Engineer: The target is a DUF3301 domain-containing protein: MNDPASSVIPALLLLGAVGLWWHASTQALDRARQVARNFCHRQRWQLLDQTVSIQSTYARRGGYGLELVRRYRFDFCPDGSSRMPGGVLMRGGRPLRIWADGPDGKVVEELT
The starting antibody Fv, with heavy (HC) and light (LC) chains each numbered sequentially, is: VH: EVQLQESGPSLVKPSQTLSLTCSVTGVSVTESFWNWIRKFPGNKFEYMGYIDEDEDTDYNPSLKSRISFTRDTSKNQFYLKLNSVTTEDTATYYCAISQGTIWGAGTTVTVSS VL: DVVMTQSPVSLPVSLGDQASISCRSSQSLLGSNGKNNLHWFLQKPGQSPKLLIYKASNRESGVPDRFSGSGSGTDFTFKISRVEAEDLGVYFCFQGLYVPFTFGGGTKLEIK

In silico complex, binder last:
Amino acid sequence: MNDPASSVIPALLLLGAVGLWWHASTQALDRARQVARNFCHRQRWQLLDQTVSIQSTYARRGGYGLELVRRYRFDFCPDGSSRMPGGVLMRGGRPLRIWADGPDGKVVEELT
Amino acid sequence: EVQLQESGPSLVKPSQTLSLTCSVTGVSVTESFWNWIRKFPGNKFEYMGYIDEDEDTDYNPSLKSRISFTRDTSKNQFYLKLNSVTTEDTATYYCAISQGTIWGAGTTVTVSS
Amino acid sequence: DVVMTQSPVSLPVSLGDQASISCRSSQSLLGSNGKNNLHWFLQKPGQSPKLLIYKASNRESGVPDRFSGSGSGTDFTFKISRVEAEDLGVYFCFQGLYVPFTFGGGTKLEIK
Repeated sequence: MNDPASSVIPALLLLGAVGLWWHASTQALDRARQVARNFCHRQRWQLLDQTVSIQSTYARRGGYGLELVRRYRFDFCPDGSSRMPGGVLMRGGRPLRIWADGPDGKVVEELT
Repeated sequence: EVQLQESGPSLVKPSQTLSLTCSVTGVSVTESFWNWIRKFPGNKFEYMGYIDEDEDTDYNPSLKSRISFTRDTSKNQFYLKLNSVTTEDTATYYCAISQGTIWGAGTTVTVSS
Repeated sequence: DVVMTQSPVSLPVSLGDQASISCRSSQSLLGSNGKNNLHWFLQKPGQSPKLLIYKASNRESGVPDRFSGSGSGTDFTFKISRVEAEDLGVYFCFQGLYVPFTFGGGTKLEIK
């Protein structure tokens, strides 16, 4: 393996893999933010968009390989002055569950 | 196919701790939220709470001071502990996945001296 | 806690009759995705509860099409178009939106 191309090719493949991971992660975050925004909008709550962040990621075996499960947390403002937490669980970009500590009690919605 | 089975003592004395196990097959205990629900004599159900994929718990406020849930990923089980039981805790205890998609067979626990 | 009021408490029927069960919640069960977080269960004597209808109107896999659910918000109805002997038991509505989740008082379907 003294060929410079054979050293460069593995490095470029690694950089490409990192780029694809970052792109997939940012797409997943955008989807989670949209899910949280829609959830809050229906309750007339204001999502604090910049608070949507990954809480955990793990892989599980799906029907055709590995599938990422991502848990996000977010904060929202139900009344203009208070800040309350919530979360959303995503599997392969598909929302499974959303929850929030609402002003009238905790809510949990299964989205499948 | 997902299956759940409760196990534990059928008789517990007052003031003791009730410990129940739910054994899960067909899916990992880490992949959903898991519930304990009990049915009193007279066909009244009470939701006791859940433990989720990250081991966060949420309990019925009426039980919060005496109840705890845990799980064991290696055995694929989750557990109920209910402290300081009284005869009013006599019930059939069920475990269930999600919002009751599948329930265990149930185990009847009598609290009596 | 969300109060689930179920009626009737007992429903005597003849085989082949239509049966109708009402469930009312003290708060709206309409979720952020437009689906109602109201489920219907049947518990036959000596058995564990079985899910029949989820999200107010969707039949669970393997449930005969003679079972149906309808309603939205706070008022929900469960119907059996033609009662069969295997349908006898106690029916429960269940709300899965607000923690703690709560059950209706049950409706015993029995032969008159």

Analyst: Every structure and outcome here is predicted, and none comes from measurement.

Engineer: What does LC L30A+G31L+G96L do?

Analyst: Predicted binding is much weaker. Originally, LC Leu30 and Gly31 in CDR-L1 graze target Arg42, and LC Gly96 in CDR-L3 grazes target Val108. The variant cannot be placed reliably on the target. Leucine may not fit where a glycine sat, but no single substitution can be blamed.

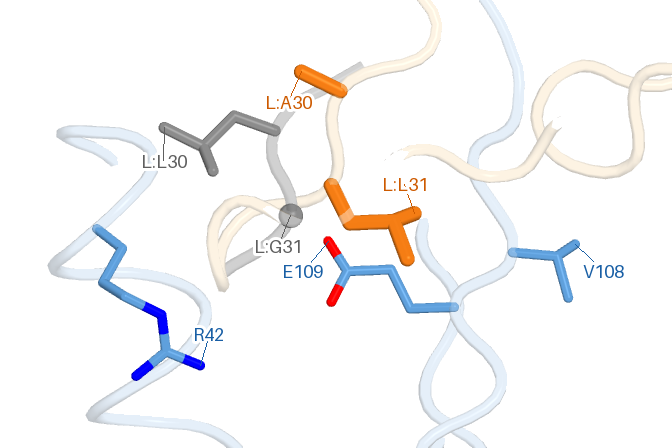
LC G31L+L30A, with old side chains gray, new ones orange, and target Arg42, Val108 and Glu109 blue. Only one of the repeated predictions is pictured each time, with dashes for its possible hydrogen bonds; the text counts only contacts that most of the models share.

Engineer: How about HC E31D + LC L97N+Y98A?

Analyst: It is predicted to bind much worse. In CDR-H1, the shorter HC Asp31 loses glutamate's salt bridge to target Arg60. LC Asn97 keeps the backbone hydrogen bond to target Val108, but both CDR-L3 substitutions give up packing against target Val107. Either kind of loss could matter.

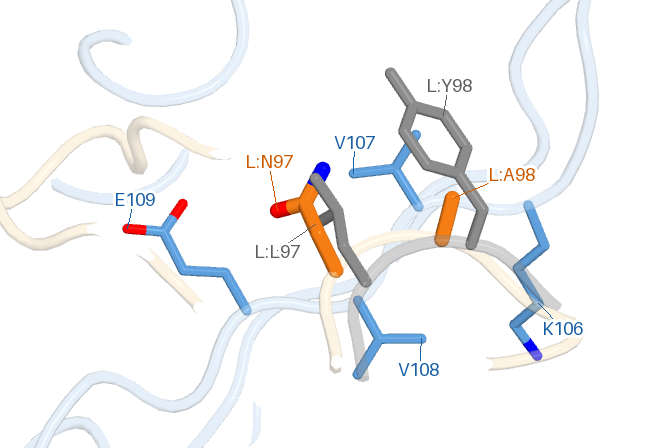
LC L97N+Y98A beside target Lys106, Val107, Val108 and Glu109.

Engineer: And HC T30E?

Analyst: Predicted binding is essentially unchanged, so the parent sequence stays. HC Thr30 only brushes target Tyr58, whereas glutamate lies against target Arg60 and forms a salt bridge. The cost of stripping water from the charges may offset their attraction.

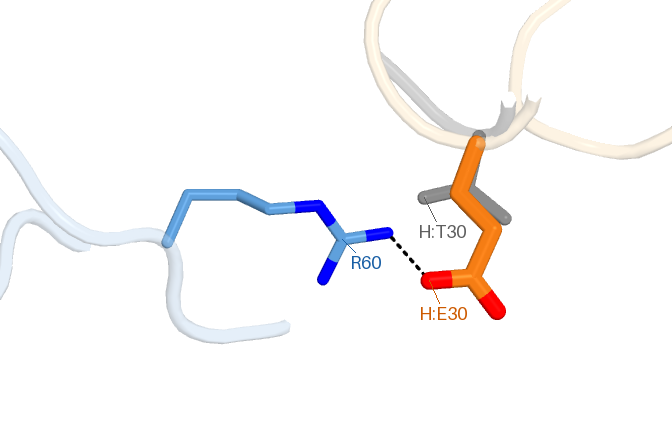
HC T30E with target Arg60.

Engineer: What happens with LC G31R+L97Y?

Analyst: This variant is predicted to bind better and becomes the parent sequence. LC Arg31 forms a salt bridge with target Glu109, which glycine hardly reached. LC Tyr97 keeps the backbone bond to target Val108 and rests against target Val107 and Val108, where leucine met Val107 and Glu109. The antibody also shifts, pairing HC Asp52 with target Arg97, so the gain has no clear single source.

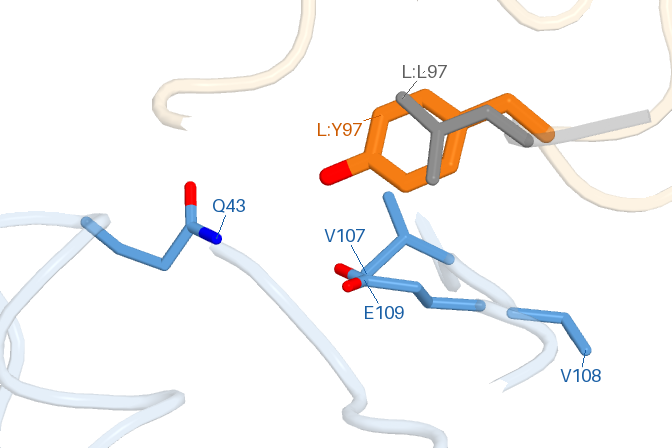
LC L97Y with target Gln43, Val107, Val108 and Glu109.

Engineer: What about HC D56N + LC F101Y?

Analyst: Predicted binding is far weaker, with no dependable bound arrangement. In the parent sequence, HC Asp56 in CDR-H2 forms a salt bridge with target Arg71, and LC Phe101 in CDR-L3 sits against target Val108. Asparagine removes the charge, while tyrosine adds a hydroxyl at a nonpolar contact. Either might be responsible.

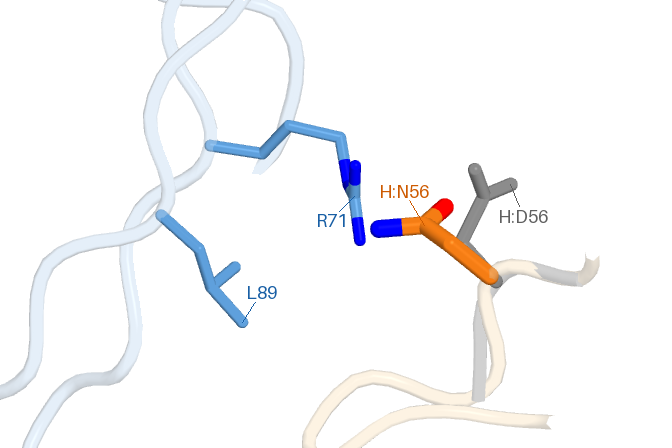
HC D56N near target Arg71 and Leu89, with the variant overlaid on the earlier design's pose.

Engineer: And LC F101N alone?

Analyst: It is predicted to bind far worse, and no convincing complex emerges. Here the substitution is isolated, which suggests that target Val108 needs the hydrophobic cover of the phenyl ring, something a small polar amide cannot supply.

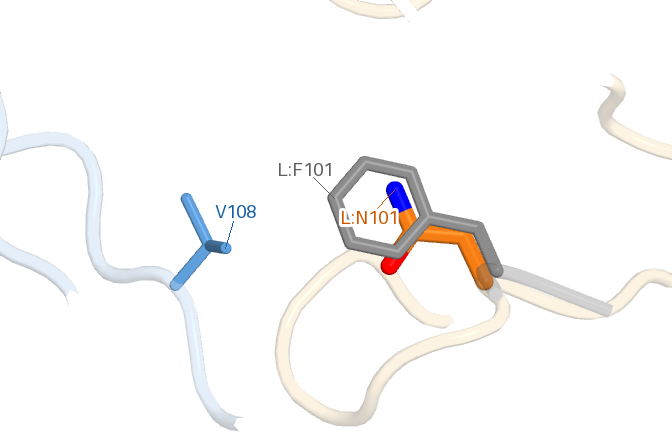
LC F101N beside target Val108.

Engineer: How does HC E55G fare?

Analyst: Predicted binding is stronger, and the substitution is carried forward. HC Glu55 in CDR-H2 leans on target Tyr58, while glycine has no lasting target contact. HC Thr30 now meets that tyrosine and HC Glu31 settles against target Arg60, although HC Arg71 loses its hydrogen bond to target Tyr58. The benefit may be indirect, with glycine letting its neighbours fit more comfortably.

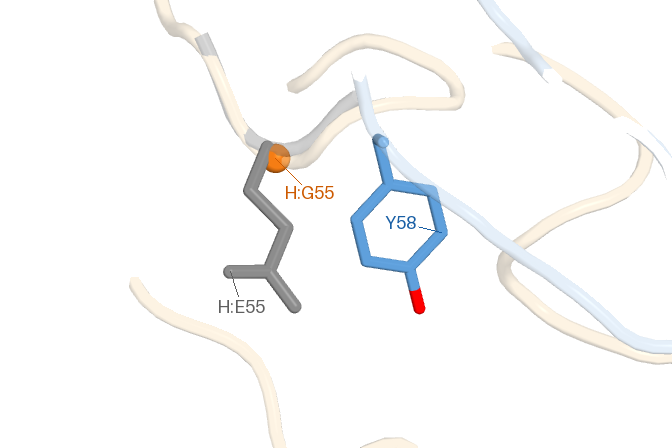
HC E55G beside target Tyr58.

Engineer: What comes of HC T30E+D54P + LC R31G?

Analyst: The combination is predicted to bind better and is the new parent sequence. HC Pro54 trades aspartate's salt bridge to target Arg71 for nonpolar contact with target Val69 and Leu89, while staying against Tyr58. HC Glu30 gives up threonine's hydrogen bond to target Arg60 but lies against it, bonding to target Tyr58 and, through the backbone, Arg91. LC residue 31 only skims target Glu109 before and after. Proline plausibly suits this hydrophobic patch, but its share of the gain isn't isolated.

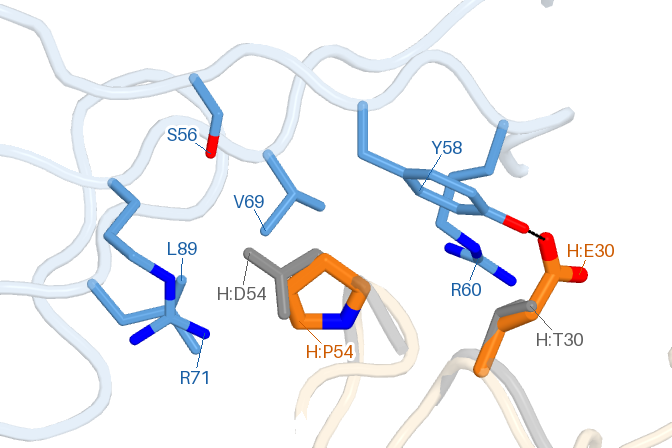
HC D54P+T30E among target Tyr58, Arg60, Val69, Arg71 and Leu89.

Engineer: What about HC P54L + LC G31R+F101I?

Analyst: Predicted binding is much weaker. HC Leu54 keeps proline's partners and adds target Arg71, and LC Arg31 forms a salt bridge with target Glu109. However, LC Ile101 loses phenylalanine's hold on target Val108. That fits the earlier results at this position and hints that shape matters as well as hydrophobicity, though the other substitutions may contribute.

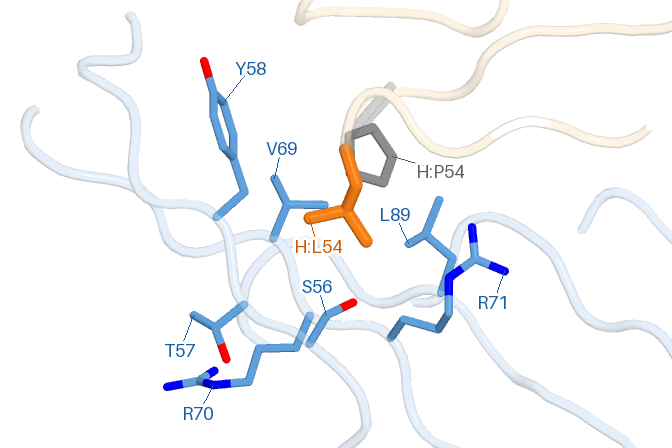
HC P54L with target Tyr58, Val69, Arg71 and Leu89.

Engineer: And HC E53V + LC S32Y?

Analyst: That pair is predicted to bind much worse. HC Glu53 lies along target Leu89 and Leu96 and pairs with Arg97; valine loses these and meets target Arg60 and Val69. LC Tyr32 reaches target Asn38 and Leu111 but lacks serine's side-chain hydrogen bonds to target Arg42 and Glu109. The new packing apparently fails to repay the lost polar interactions.

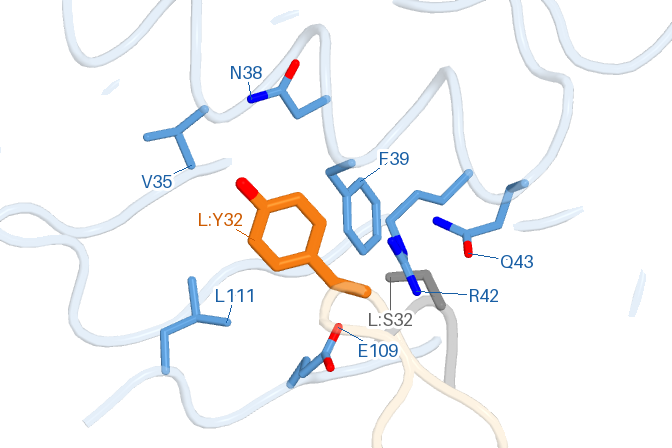
LC S32Y among target Asn38, Phe39, Arg42, Glu109 and Leu111.

Engineer: How does HC E31D+P54E+D56R compare?

Analyst: Its predicted binding is weaker. HC Asp31 retains the salt bridge to target Arg60 this time. HC Glu54 pairs with target Arg71 but leaves target Val69 and Leu89, and HC Arg56 puts a positive charge beside that same arginine, where aspartate attracted it. Repulsion and lost hydrophobic contact are both plausible causes.

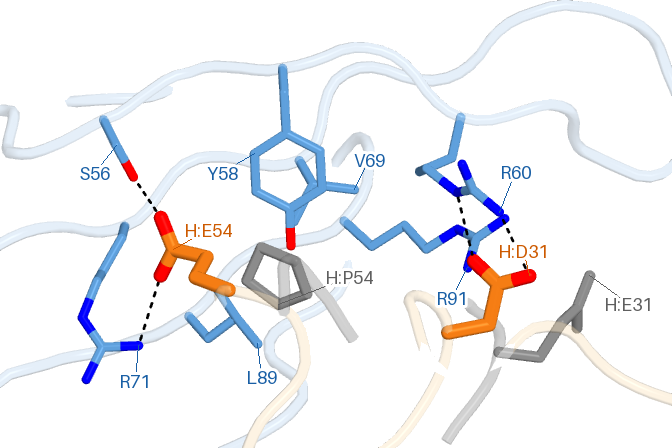
HC P54E+E31D with target Tyr58, Arg60, Val69, Arg71 and Leu89.

Engineer: What does HC D52W+D56W do?

Analyst: It is predicted to bind far worse. Both aspartates form salt bridges with target Arg71. The tryptophans spread over target Leu89, Arg97 and nearby residues but cannot balance that charge, and HC Glu30 loses contact with target Tyr58 and Arg60. Bulk seems a poor replacement for complementary charge here.

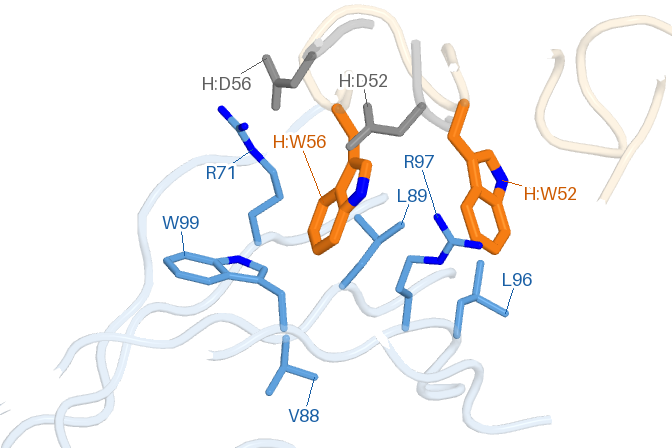
HC D56W+D52W with target Arg71, Val88, Leu89, Leu96, Arg97 and Trp99.

Engineer: And LC G31S?

Analyst: It is predicted to bind about as well as the parent sequence, which is kept. Serine sits more snugly against target Glu109 than glycine does, but LC Ser32 leaves target Phe39, and LC Tyr97 exchanges a hydrogen bond to target Gln43 for contact with Val108. These small changes may cancel.

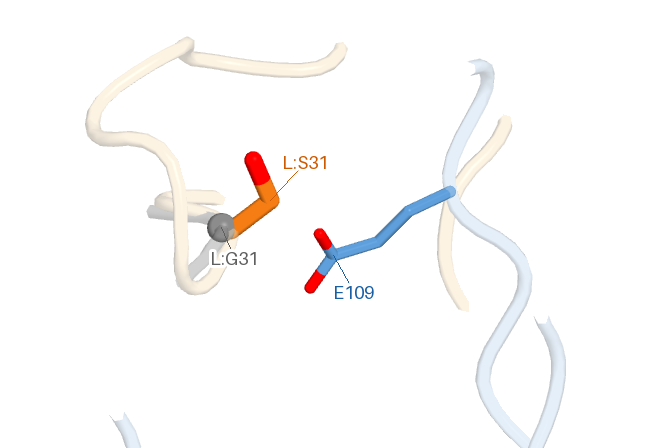
LC G31S beside target Glu109.

Engineer: What happens with HC P54W?

Analyst: Predicted binding is weaker. Tryptophan keeps proline's partners, touches target Arg71 and hydrogen-bonds to target Ser56. Yet HC Glu53 comes away from target Leu89 and Leu96, and HC Glu30 from target Arg60. The large ring may displace its neighbours, or the loop may need proline's rigidity.

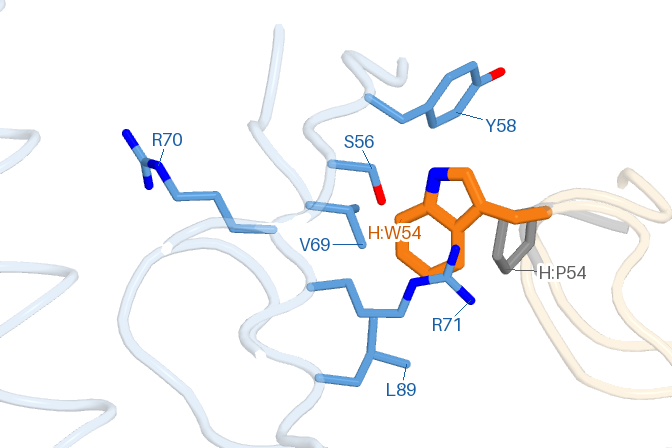
HC P54W near target Ser56, Tyr58, Val69, Arg71 and Leu89, with the old binder overlaid on the new pose.

Engineer: How about LC S32G?

Analyst: Predicted binding holds roughly level, and the substitution isn't adopted. Glycine loses serine's contacts with target Phe39, Arg42 and Gln43 on the helix, keeping only a backbone hydrogen bond to target Glu109. LC Asn33 and Asn37 gain hydrogen bonds to that glutamate, perhaps compensating, although LC Tyr97 loses its own.

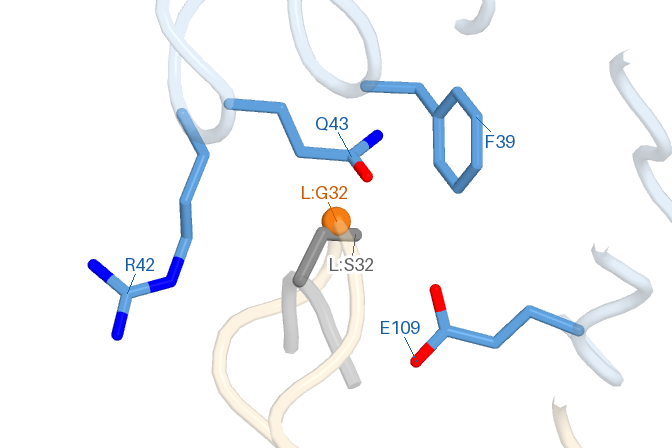
LC S32G with target Phe39, Arg42, Gln43 and Glu109.

Engineer: Which design is best overall?

Analyst: The one carrying HC T30E+D54P+E55G + LC L97Y, with LC residue 31 back at glycine. It is predicted to bind much better than the start, and its interface is modelled with confidence: VH: EVQLQESGPSLVKPSQTLSLTCSVTGVSVEESFWNWIRKFPGNKFEYMGYIDEPGDTDYNPSLKSRISFTRDTSKNQFYLKLNSVTTEDTATYYCAISQGTIWGAGTTVTVSS VL: DVVMTQSPVSLPVSLGDQASISCRSSQSLLGSNGKNNLHWFLQKPGQSPKLLIYKASNRESGVPDRFSGSGSGTDFTFKISRVEAEDLGVYFCFQGYYVPFTFGGGTKLEIK

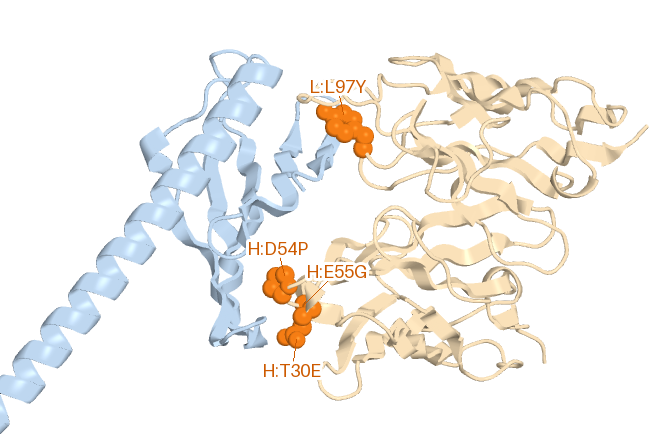
The whole final complex, with the target pale blue, the binder pale orange and side chains that differ from the start as orange spheres.

Engineer: What does this target want from a binder?

Analyst: The predictions favor acidic side chains facing its basic surface: HC Glu31 at target Arg60, HC Asp52 and Asp56 at target Arg71, HC Glu53 at target Arg97, and HC Asp58 at target Lys106. Among those charges, they favor compact HC Pro54 against target Tyr58, Val69 and Leu89, with HC Gly55 beside it. HC Glu30 fits too, though it was neutral on its own.

The light chain's preferred arrangement follows the target strand, with backbone hydrogen bonds from LC Tyr97 to target Val108 and LC Val99 to target Lys106. LC Tyr97 and Tyr98 cover target Val107, and LC Phe101, the clearest side chain to preserve, covers target Val108. Glycine or serine serves at LC 31 and 32.

The predictions argue against replacing LC Phe101, enlarging HC 54 to tryptophan, or using combinations that remove the acids at HC 52, 53 or 56. An added contact does not ensure stronger predicted binding, especially when it disturbs those around it.